# Reading a minibinder's interface with a Hint domain, mutant by mutant

The surface this binder covers is a group of strands and neighbouring loops on a Hint domain-containing protein from Caulobacter. Leucine, alanine and valine side chains line the strands, with a tryptophan, a proline and several polar residues around them.

Target sequence: MLANGTQIAISATETKSIEDLRAGDTIWAAGLGRDWKAATVQFSSGTGPDSAFQAVQCILDGGRELICVRRQKLLTTRGLLSTENIWPGDKLIQADGQTVQIVALALGTSTRGEHAVATSTRPTSNPEGHLIVAQGVIVADYMLSVGSWSAHQEAPVS

Starting minibinder, 74 residues: SLKPFNPEDAEEYFVIRVFPEDAKDFLKNTKFGLYSKKNPDKGSVKISFDEEDAEIEEEDGIATIYIPPEHLKN

Computed backbone of the complex, before any changes:
């Protein structure tokens, strides 16, 4: 789950707020090889606006932010990790494969509401077609984030 | 081994992880889109605090700062 207002890539050049994505809409998706292509949103659910949730705010070098739940998986140079296991100095991977460093993380409450999208209707441990771009960085979609098969989380990113 | 955020700490604190050398200057110049559950304010918050008013733990070269909500300033 990501905070409402999170900008999700819908093509190579365009983004949309996560809460505005619905089942049947286009989303820009890939696997670990960054094979970006148009995919279809198969799952979309959220709280609506003005809803409180426990959140982690990731602050990136250059001032960009990402606000998500503790268990949201982010693609890092150490692999695909839950946000609760990410620290200052960790590097997130951008859609073009360049990295950006996390300079701070905060744990608190957001009132923006939260939303989830995925390219499938069922949880998966397979990242193919389930990596999306949020605030310019590669993250797991909802069904990959809630997937219980951790063996792929430990695989090398190359 | 780095420890995950403890969700129970967010019941009483605004919790920040940052490099120790950057903590004061970075935090004073940064707005956060989060707040403490005990003292919820809307919108982004600039953090201002005296070191004596915050609990600071350091592990593996990273500072974790626990700020009681009464010491958060706009």
């Amino acid at each position: 789950m990501l905070a409402n207002g999170t900008q999700i890539a819908i093509s190579a050049t365009e983004t949309k707020s996560i809460e505005d994505l619905r089942a049947g809409d286009t989303i820009w998706a890939a696997g670990l090889g960054r094979d970006w292509k148009a995919a279809t949103v198969q799952f979309s659910s959220g709280t609506g606006p003005d809803s409180a949730f426990q959140a982690v705010q990731c602050i990136l070098d250059g001032g960009r932010e990402l606000i998500c739940v503790r268990r949201q998986k982010l693609l890092t140079t150490r692999g695909l990790l839950s946000t609760e296991n990410i620290w200052p100095g960790d590097k997130l991977i951008q859609a073009d494969g360049q990295t950006v460093q996390i300079v701070a993380l905060a744990l608190g409450t957001s009132t923006r509401g939260e939303h989830a999208v995925a390219t499938s209707t069922r949880p998966t441990s397979n990242p193919e077609g389930h990596l999306i771009v949020a605030q310019g960085v590669i993250v797991a979609d909802y069904m990959l984030s809630v997937g219980s098969w951790s063996a792929h989380q430990e695989a090398p990113v190359s | 081994s780095l420890k995950p955020f403890n969700p129970e700490d967010a019941e009483e604190y605004f919790v920040i992880r940052v490099f120790p050398e950057d903590a004061k200057d970075f935090l004073k110049n940064t707005k956060f889109g989060l707040y403490s559950k005990k003292n919820p304010d809307k919108g982004s918050v600039k953090i201002s605090f005296d070191e004596e008013d915050a609990e600071i733990e350091e592990e593996d070269g990273i500072a974790t700062i626990y700020i009681p909500p009464e010491h958060l300033k706009n």

The binder's first strand pairs with the target's backbone at L105 and L107. Its N-terminal loop and first helix reach target W87, E84 and Q54, while a later loop runs from target Q57 to T111.

Every structure and every change in binding here comes from computation, not experiment. All mutations are in the binder, and each mutant is built on and compared with the current lead, initially the starting design.

## 1. Is L2->N + F5->M + V15->I likely to hurt the interaction?

Result: Yes, predicted binding worsens. Binder N2 still rests on target W87, and I15 keeps its strand hydrogen bond while adding packing on target L107. However, M5 misses target V56, which the phenylalanine reached, and binder Y35 loses some packing. Thinner hydrophobic coverage may contribute, though no single mutation can be blamed.

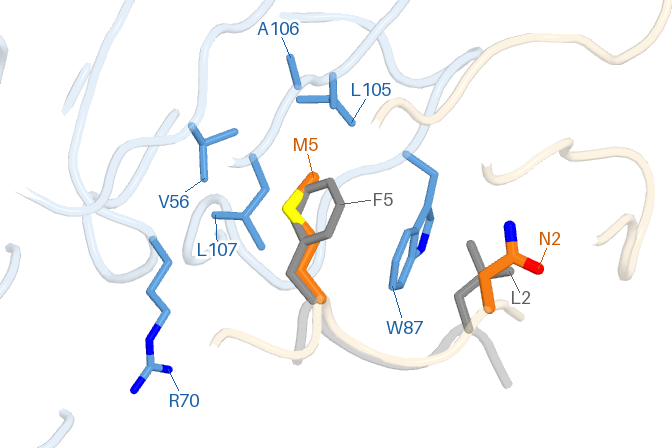
F5->M and L2->N near target V56, W87, L105 and L107, with old side chains gray, new ones orange and target residues blue. These views use one predicted model apiece and draw its polar contacts as dashes; the text follows the consensus of the predictions, so the two can differ.

## 2. Does P4->N + F14->Q + R17->W hurt predicted binding?

Result: Yes, it does. Binder N4 gives up the proline's contact with target E84, and Q14 loses the ring's packing on target A106. W17 gains target L105 and L107 but loses W87. The whole binder shifts, loosening L2 and F5, so the tryptophan's new contacts may come at the expense of the overall fit.

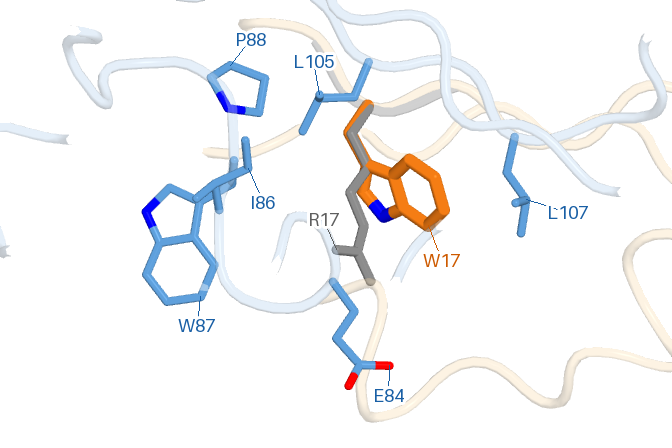
R17->W beside target W87, P88, L105 and L107.

## 3. Is this binder improved by Y35->S?

Result: It appears so in the prediction, and this mutant becomes the lead. Serine gives up the tyrosine's packing on target T109, S110 and T111 but keeps the backbone hydrogen bond to T109. Binder K37 gains another to the same residue. A small polar side chain may let the loop settle better along this polar edge.

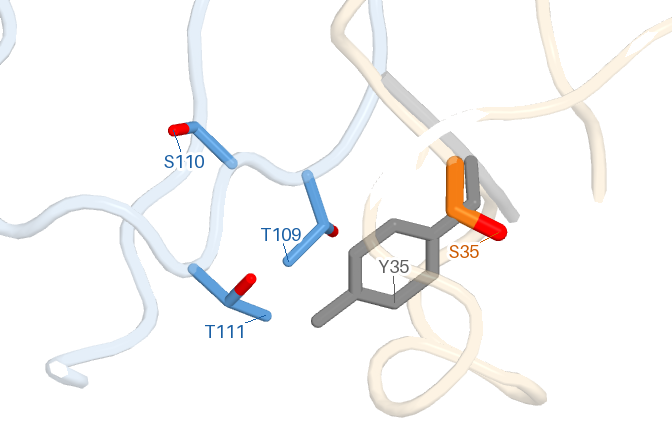
Y35->S next to target T109, S110 and T111.

## 4. Up, down or flat: predicted binding after F14->L + S36->P + K37->A?

Result: Up, and all three are carried forward. Binder L14 only grazes target A106 and G108, where the phenylalanine packed, and position 37 loses its hydrogen bond to target T109. Binder L34 regains target L107, but the contacts offer little explanation for the gain. Proline might help by stiffening the loop.

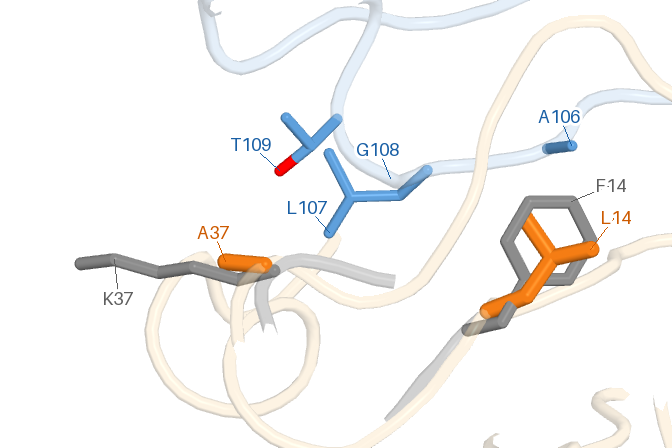
F14->L and K37->A near target A106, L107, G108 and T109.

## 5. Would the binder bind better or worse after R17->Y?

Result: Worse, according to the model. The tyrosine keeps the backbone bond to target L105 and the packing on P88, and adds packing on W87 and L105. Nearby, binder P4 loses target E84. A rigid ring may disturb the N-terminal loop in a way that flexible arginine does not.

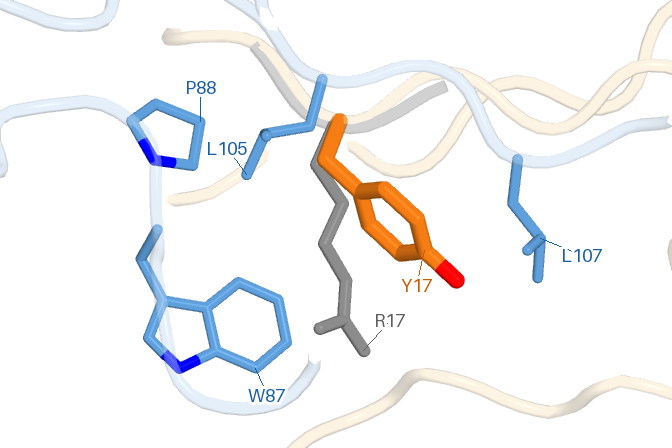
R17->Y among target W87, P88, L105 and L107.

## 6. Does K3->R + P7->I + A10->I damage the interface?

Result: Yes, predicted binding suffers. Position 3 stays marginal. In the binder's first helix, I7 loses the proline's backbone hydrogen bond to target Q54 and its packing on R70, while I10 spreads onto target Q54 and G108. Binder P4 and F5 also lose contacts, suggesting that the extra bulk unseats this end.

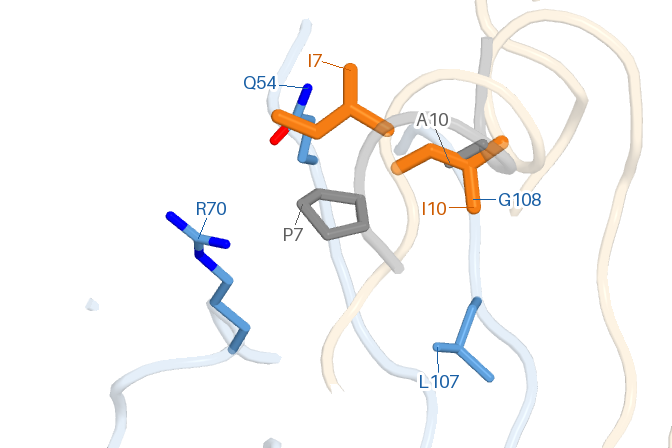
A10->I and P7->I facing target Q54, R70, L107 and G108.

## 7. Is F32->N likely to hurt the interaction?

Result: Yes, predicted binding falls sharply. Asparagine trades the ring's packing on target I59 and A106 for a hydrogen bond to Q57. Binder G33 loses its own bond to that glutamine, and L34 loses target V56 and L107. A polar group seems a poor cover for this hydrophobic spot.

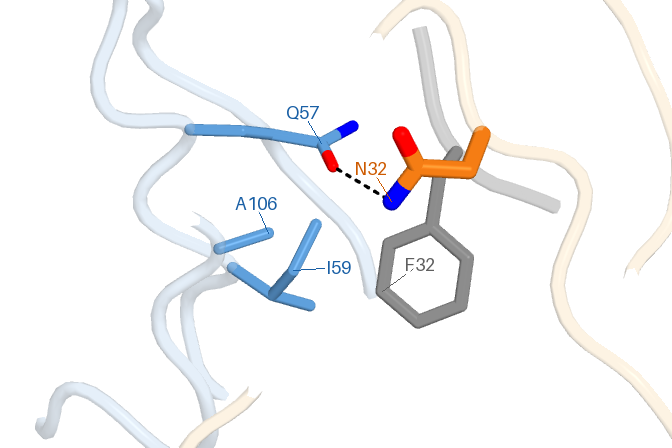
F32->N by target Q57, I59 and A106.

## 8. Does S1->G + S44->P + F49->T hurt predicted binding?

Result: No, it helps, and all three join the lead. None of these binder positions makes a lasting target contact before or after, and binder F5 even loses target V56. The interface does not explain the gain, which might come from the binder's own fold.

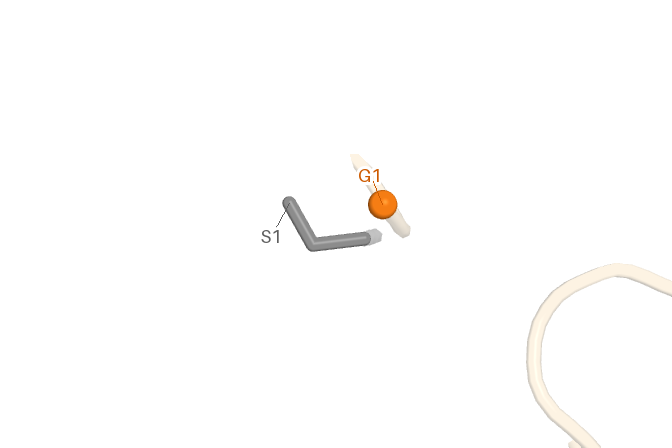
S1->G, with no target residue close enough to draw.

## 9. Is this binder improved by F32->I?

Result: It appears not; predicted binding is about the same, so F32 stays. Isoleucine only brushes target Q57, I59 and A106, but no neighbouring contacts are lost, unlike with asparagine. Keeping this position hydrophobic may matter more than keeping the ring.

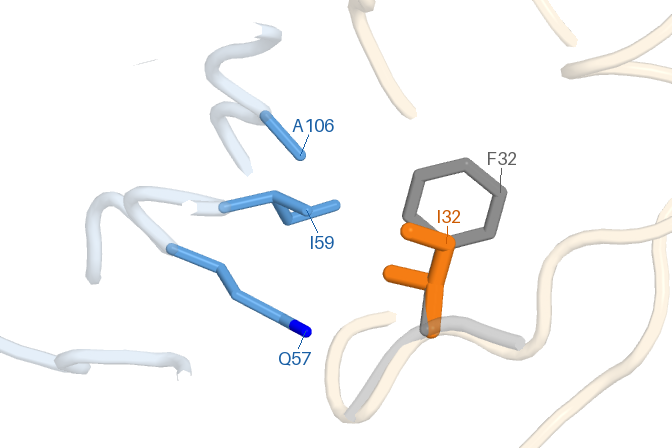
F32->I near target Q57, I59 and A106.

## 10. Up, down or flat: predicted binding after P7->L + L14->M + F19->V?

Result: Far down. Binder L7 packs on target R70 and L107 but lacks the hydrogen bond to Q54. The shorter V19 keeps target P88 and loses G89, while M14 remains peripheral. Binder P4 also leaves target E84. Weakening two separate parts of the interface could explain the size of the drop.

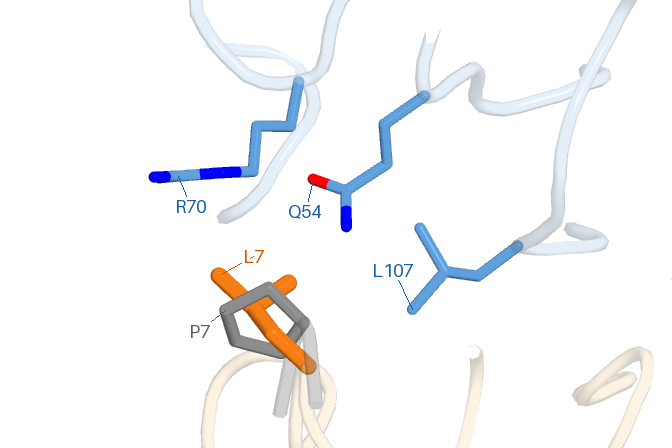
P7->L beside target Q54, R70 and L107.

## 11. Would the binder bind better or worse after P7->W + R17->F + A37->V?

Result: Much worse, the model says. Binder W7 spreads over target Q54, A55, V56, R70 and L107, F17 adds packing on target W87, L105 and L107, and V37 stays marginal. Yet the hydrogen bond to Q54 and binder P4's contact with target E84 both disappear. The added hydrophobic bulk apparently fails to compensate.

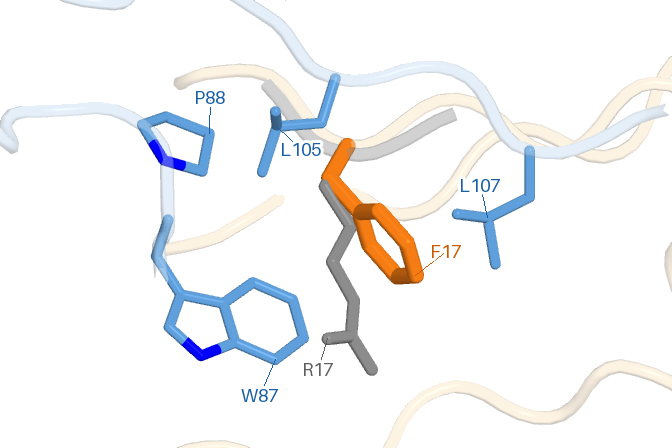
R17->F against target W87, P88, L105 and L107.

## 12. Does V15->W damage the interface?

Result: Yes, predicted binding suffers badly. Tryptophan keeps the backbone pairing with target L107 and adds side-chain packing there, but binder P7 loses its hydrogen bond to target Q54. Valine is compact and favors strands, whereas the large ring may crowd the binder's first helix.

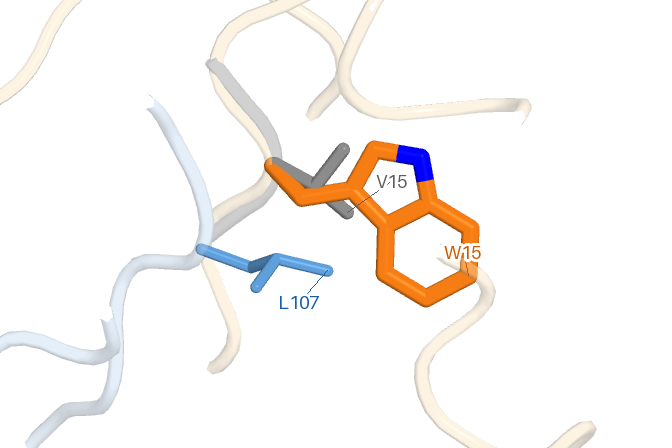
V15->W alongside target L107.

## 13. Is Y13->D + L14->I + F32->L likely to hurt the interaction?

Result: Yes, the predicted loss is large. Binder positions 13 and 14 touch the target only lightly either way. L32 no longer reaches target I59, and binder L34 loses target V56, although P4 and F5 gain contacts. Since isoleucine is tolerated at 32, the cost may lie in leucine's shape or in the new charge near target L107.

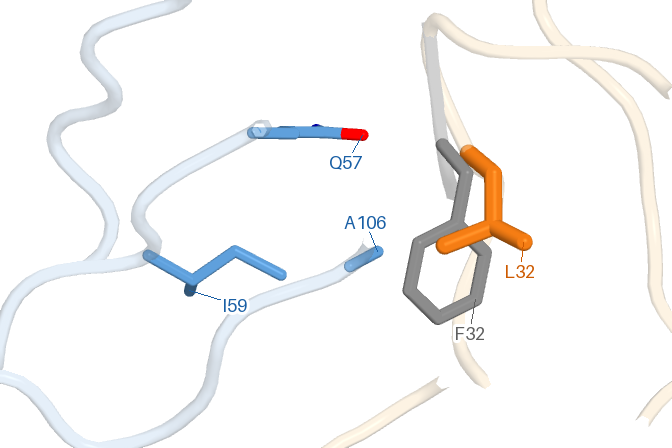
F32->L near target Q57, I59 and A106.

## 14. Does V15->F hurt predicted binding?

Result: Yes, severely. The backbone bond to target L107 survives and binder R17 gains target W87, so the contacts do not reveal the problem. Together with the tryptophan mutant, this suggests that position 15 has too little room for an aromatic ring.

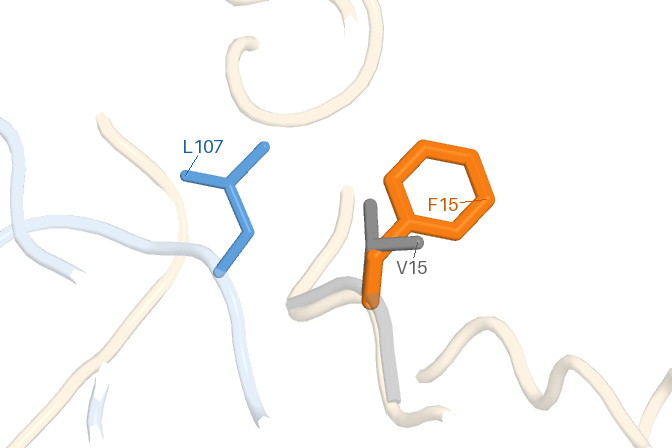
V15->F next to target L107.

## 15. Is this binder improved by L2->M + I16->V + R17->Y?

Result: It appears not; predicted binding worsens. Binder M2 keeps target W87, and V16, like the isoleucine, only skims target L105 and A106. Y17 adds packing on L105 while binder P4 loses target E84. This echoes the tyrosine alone, which may account for the decline.

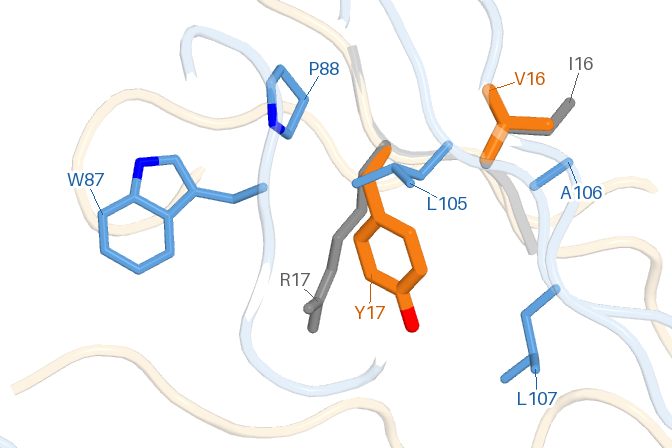
R17->Y and I16->V near target P88, L105 and A106.

## 16. Up, down or flat: predicted binding after G1->M + V18->P + S35->E?

Result: Steeply down, and the model can no longer place the binder reliably. In the lead, binder V18 packs on target A104 and S35 hydrogen-bonds to target T109. Proline lacks a backbone NH and often disrupts strands, making it a plausible cause, but the other mutations cannot be cleared.

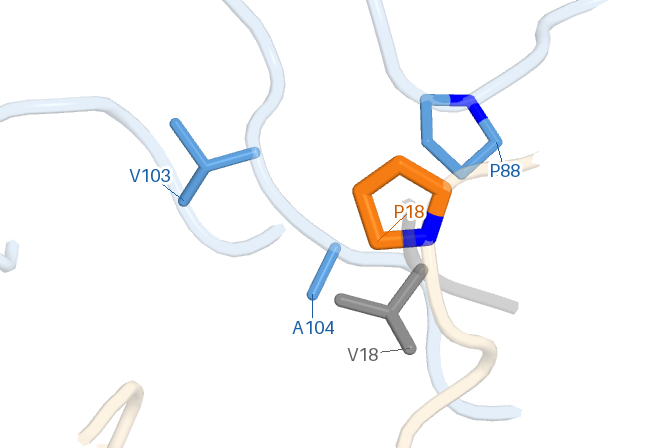
V18->P with target P88, V103 and A104.

## 17. Would the binder bind better or worse after A54->L?

Result: Better in the prediction, and this mutant becomes the lead. Binder position 54 lies in a loop and has no persistent target contact as either alanine or leucine. Any benefit is presumably indirect, perhaps through better packing within the binder.

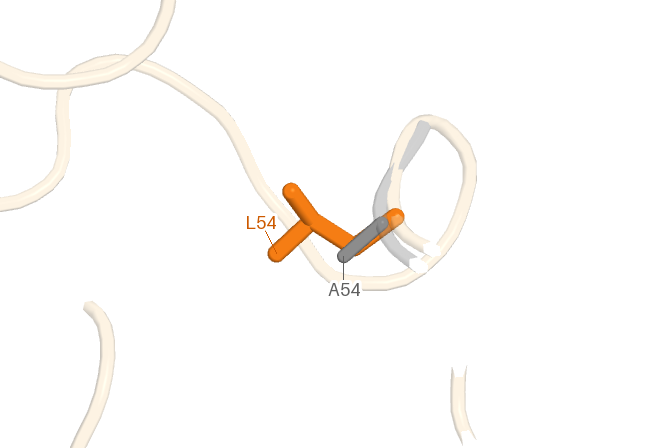
A54->L, with no target residue near enough to draw.

## 18. Does A10->P damage the interface?

Result: Yes, predicted binding declines. Proline keeps target L107 and adds G108, but binder P7 loses target R70 and P4 loses target E84. Alanine suits a helix, whereas proline here may distort it and displace the residues before it.

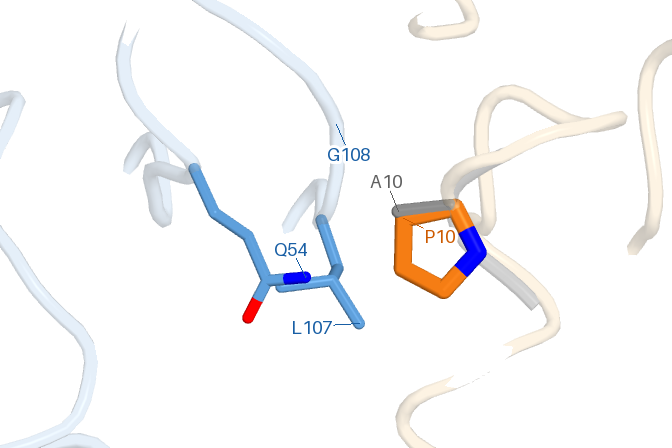
A10->P near target Q54, L107 and G108.

## 19. Is F26->H + P36->S + P40->K likely to hurt the interaction?

Result: Yes, predicted binding weakens. In the binder's second helix, F26 packs on target I59 and A104, while the more polar histidine only grazes V103 and A104. The two proline positions have little target contact either way. Lost hydrophobic packing, a floppier loop or both could be responsible.

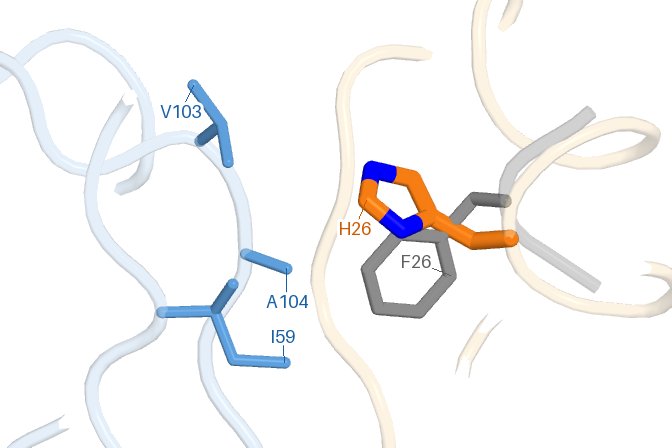
F26->H facing target I59, V103 and A104.

## What this target wants

The best design is mutant 17, predicted to bind far better than the start, with a confidently modelled interface. It carries S1->G + F14->L + Y35->S + S36->P + K37->A + S44->P + F49->T + A54->L.

Final sequence: GLKPFNPEDAEEYLVIRVFPEDAKDFLKNTKFGLSPAKNPDKGPVKISTDEEDLEIEEEDGIATIYIPPEHLKN

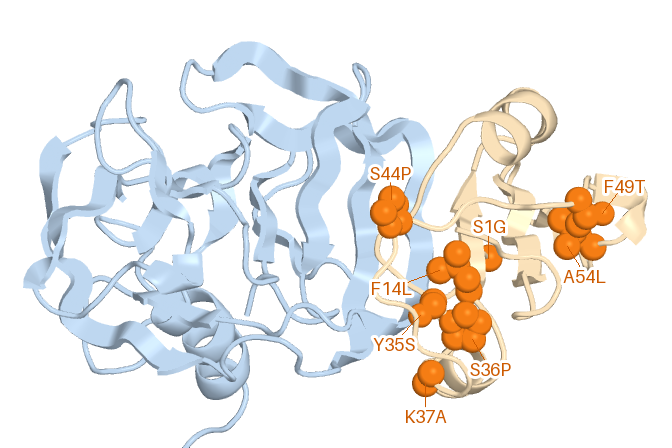
The final complex, with the target pale blue, the binder pale orange and side chains that differ from the start as orange spheres.

The predictions favor a binder anchored by backbone hydrogen bonds: V15 to target L107, R17 to L105, P7 to Q54, G33 to Q57 and S35 to T109. The side chains that fare best there are compact valine at 15, flexible arginine at 17 and small serine at 35. Proline at 7 also looks worth keeping, though it is only ever replaced alongside other mutations.

Hydrophobic side chains cover the surface between these anchors. Binder F5 and A10 sit on target L107, V18 and F26 on A104, and L34 across both the A55 and A106 stretches. Position 32, by target I59, favors phenylalanine or isoleucine. At the rim, binder L2, P4 and F19 meet target W87, E84 and P88 respectively, and K42 forms a salt bridge with target D50.

The predictions argue against aromatic rings at binder positions 15 and 17, asparagine at 32, proline at 10 and possibly proline at 18. They also discourage adding bulk simply to touch more of the target, since the mutants that do so often loosen the binder's N-terminal contacts.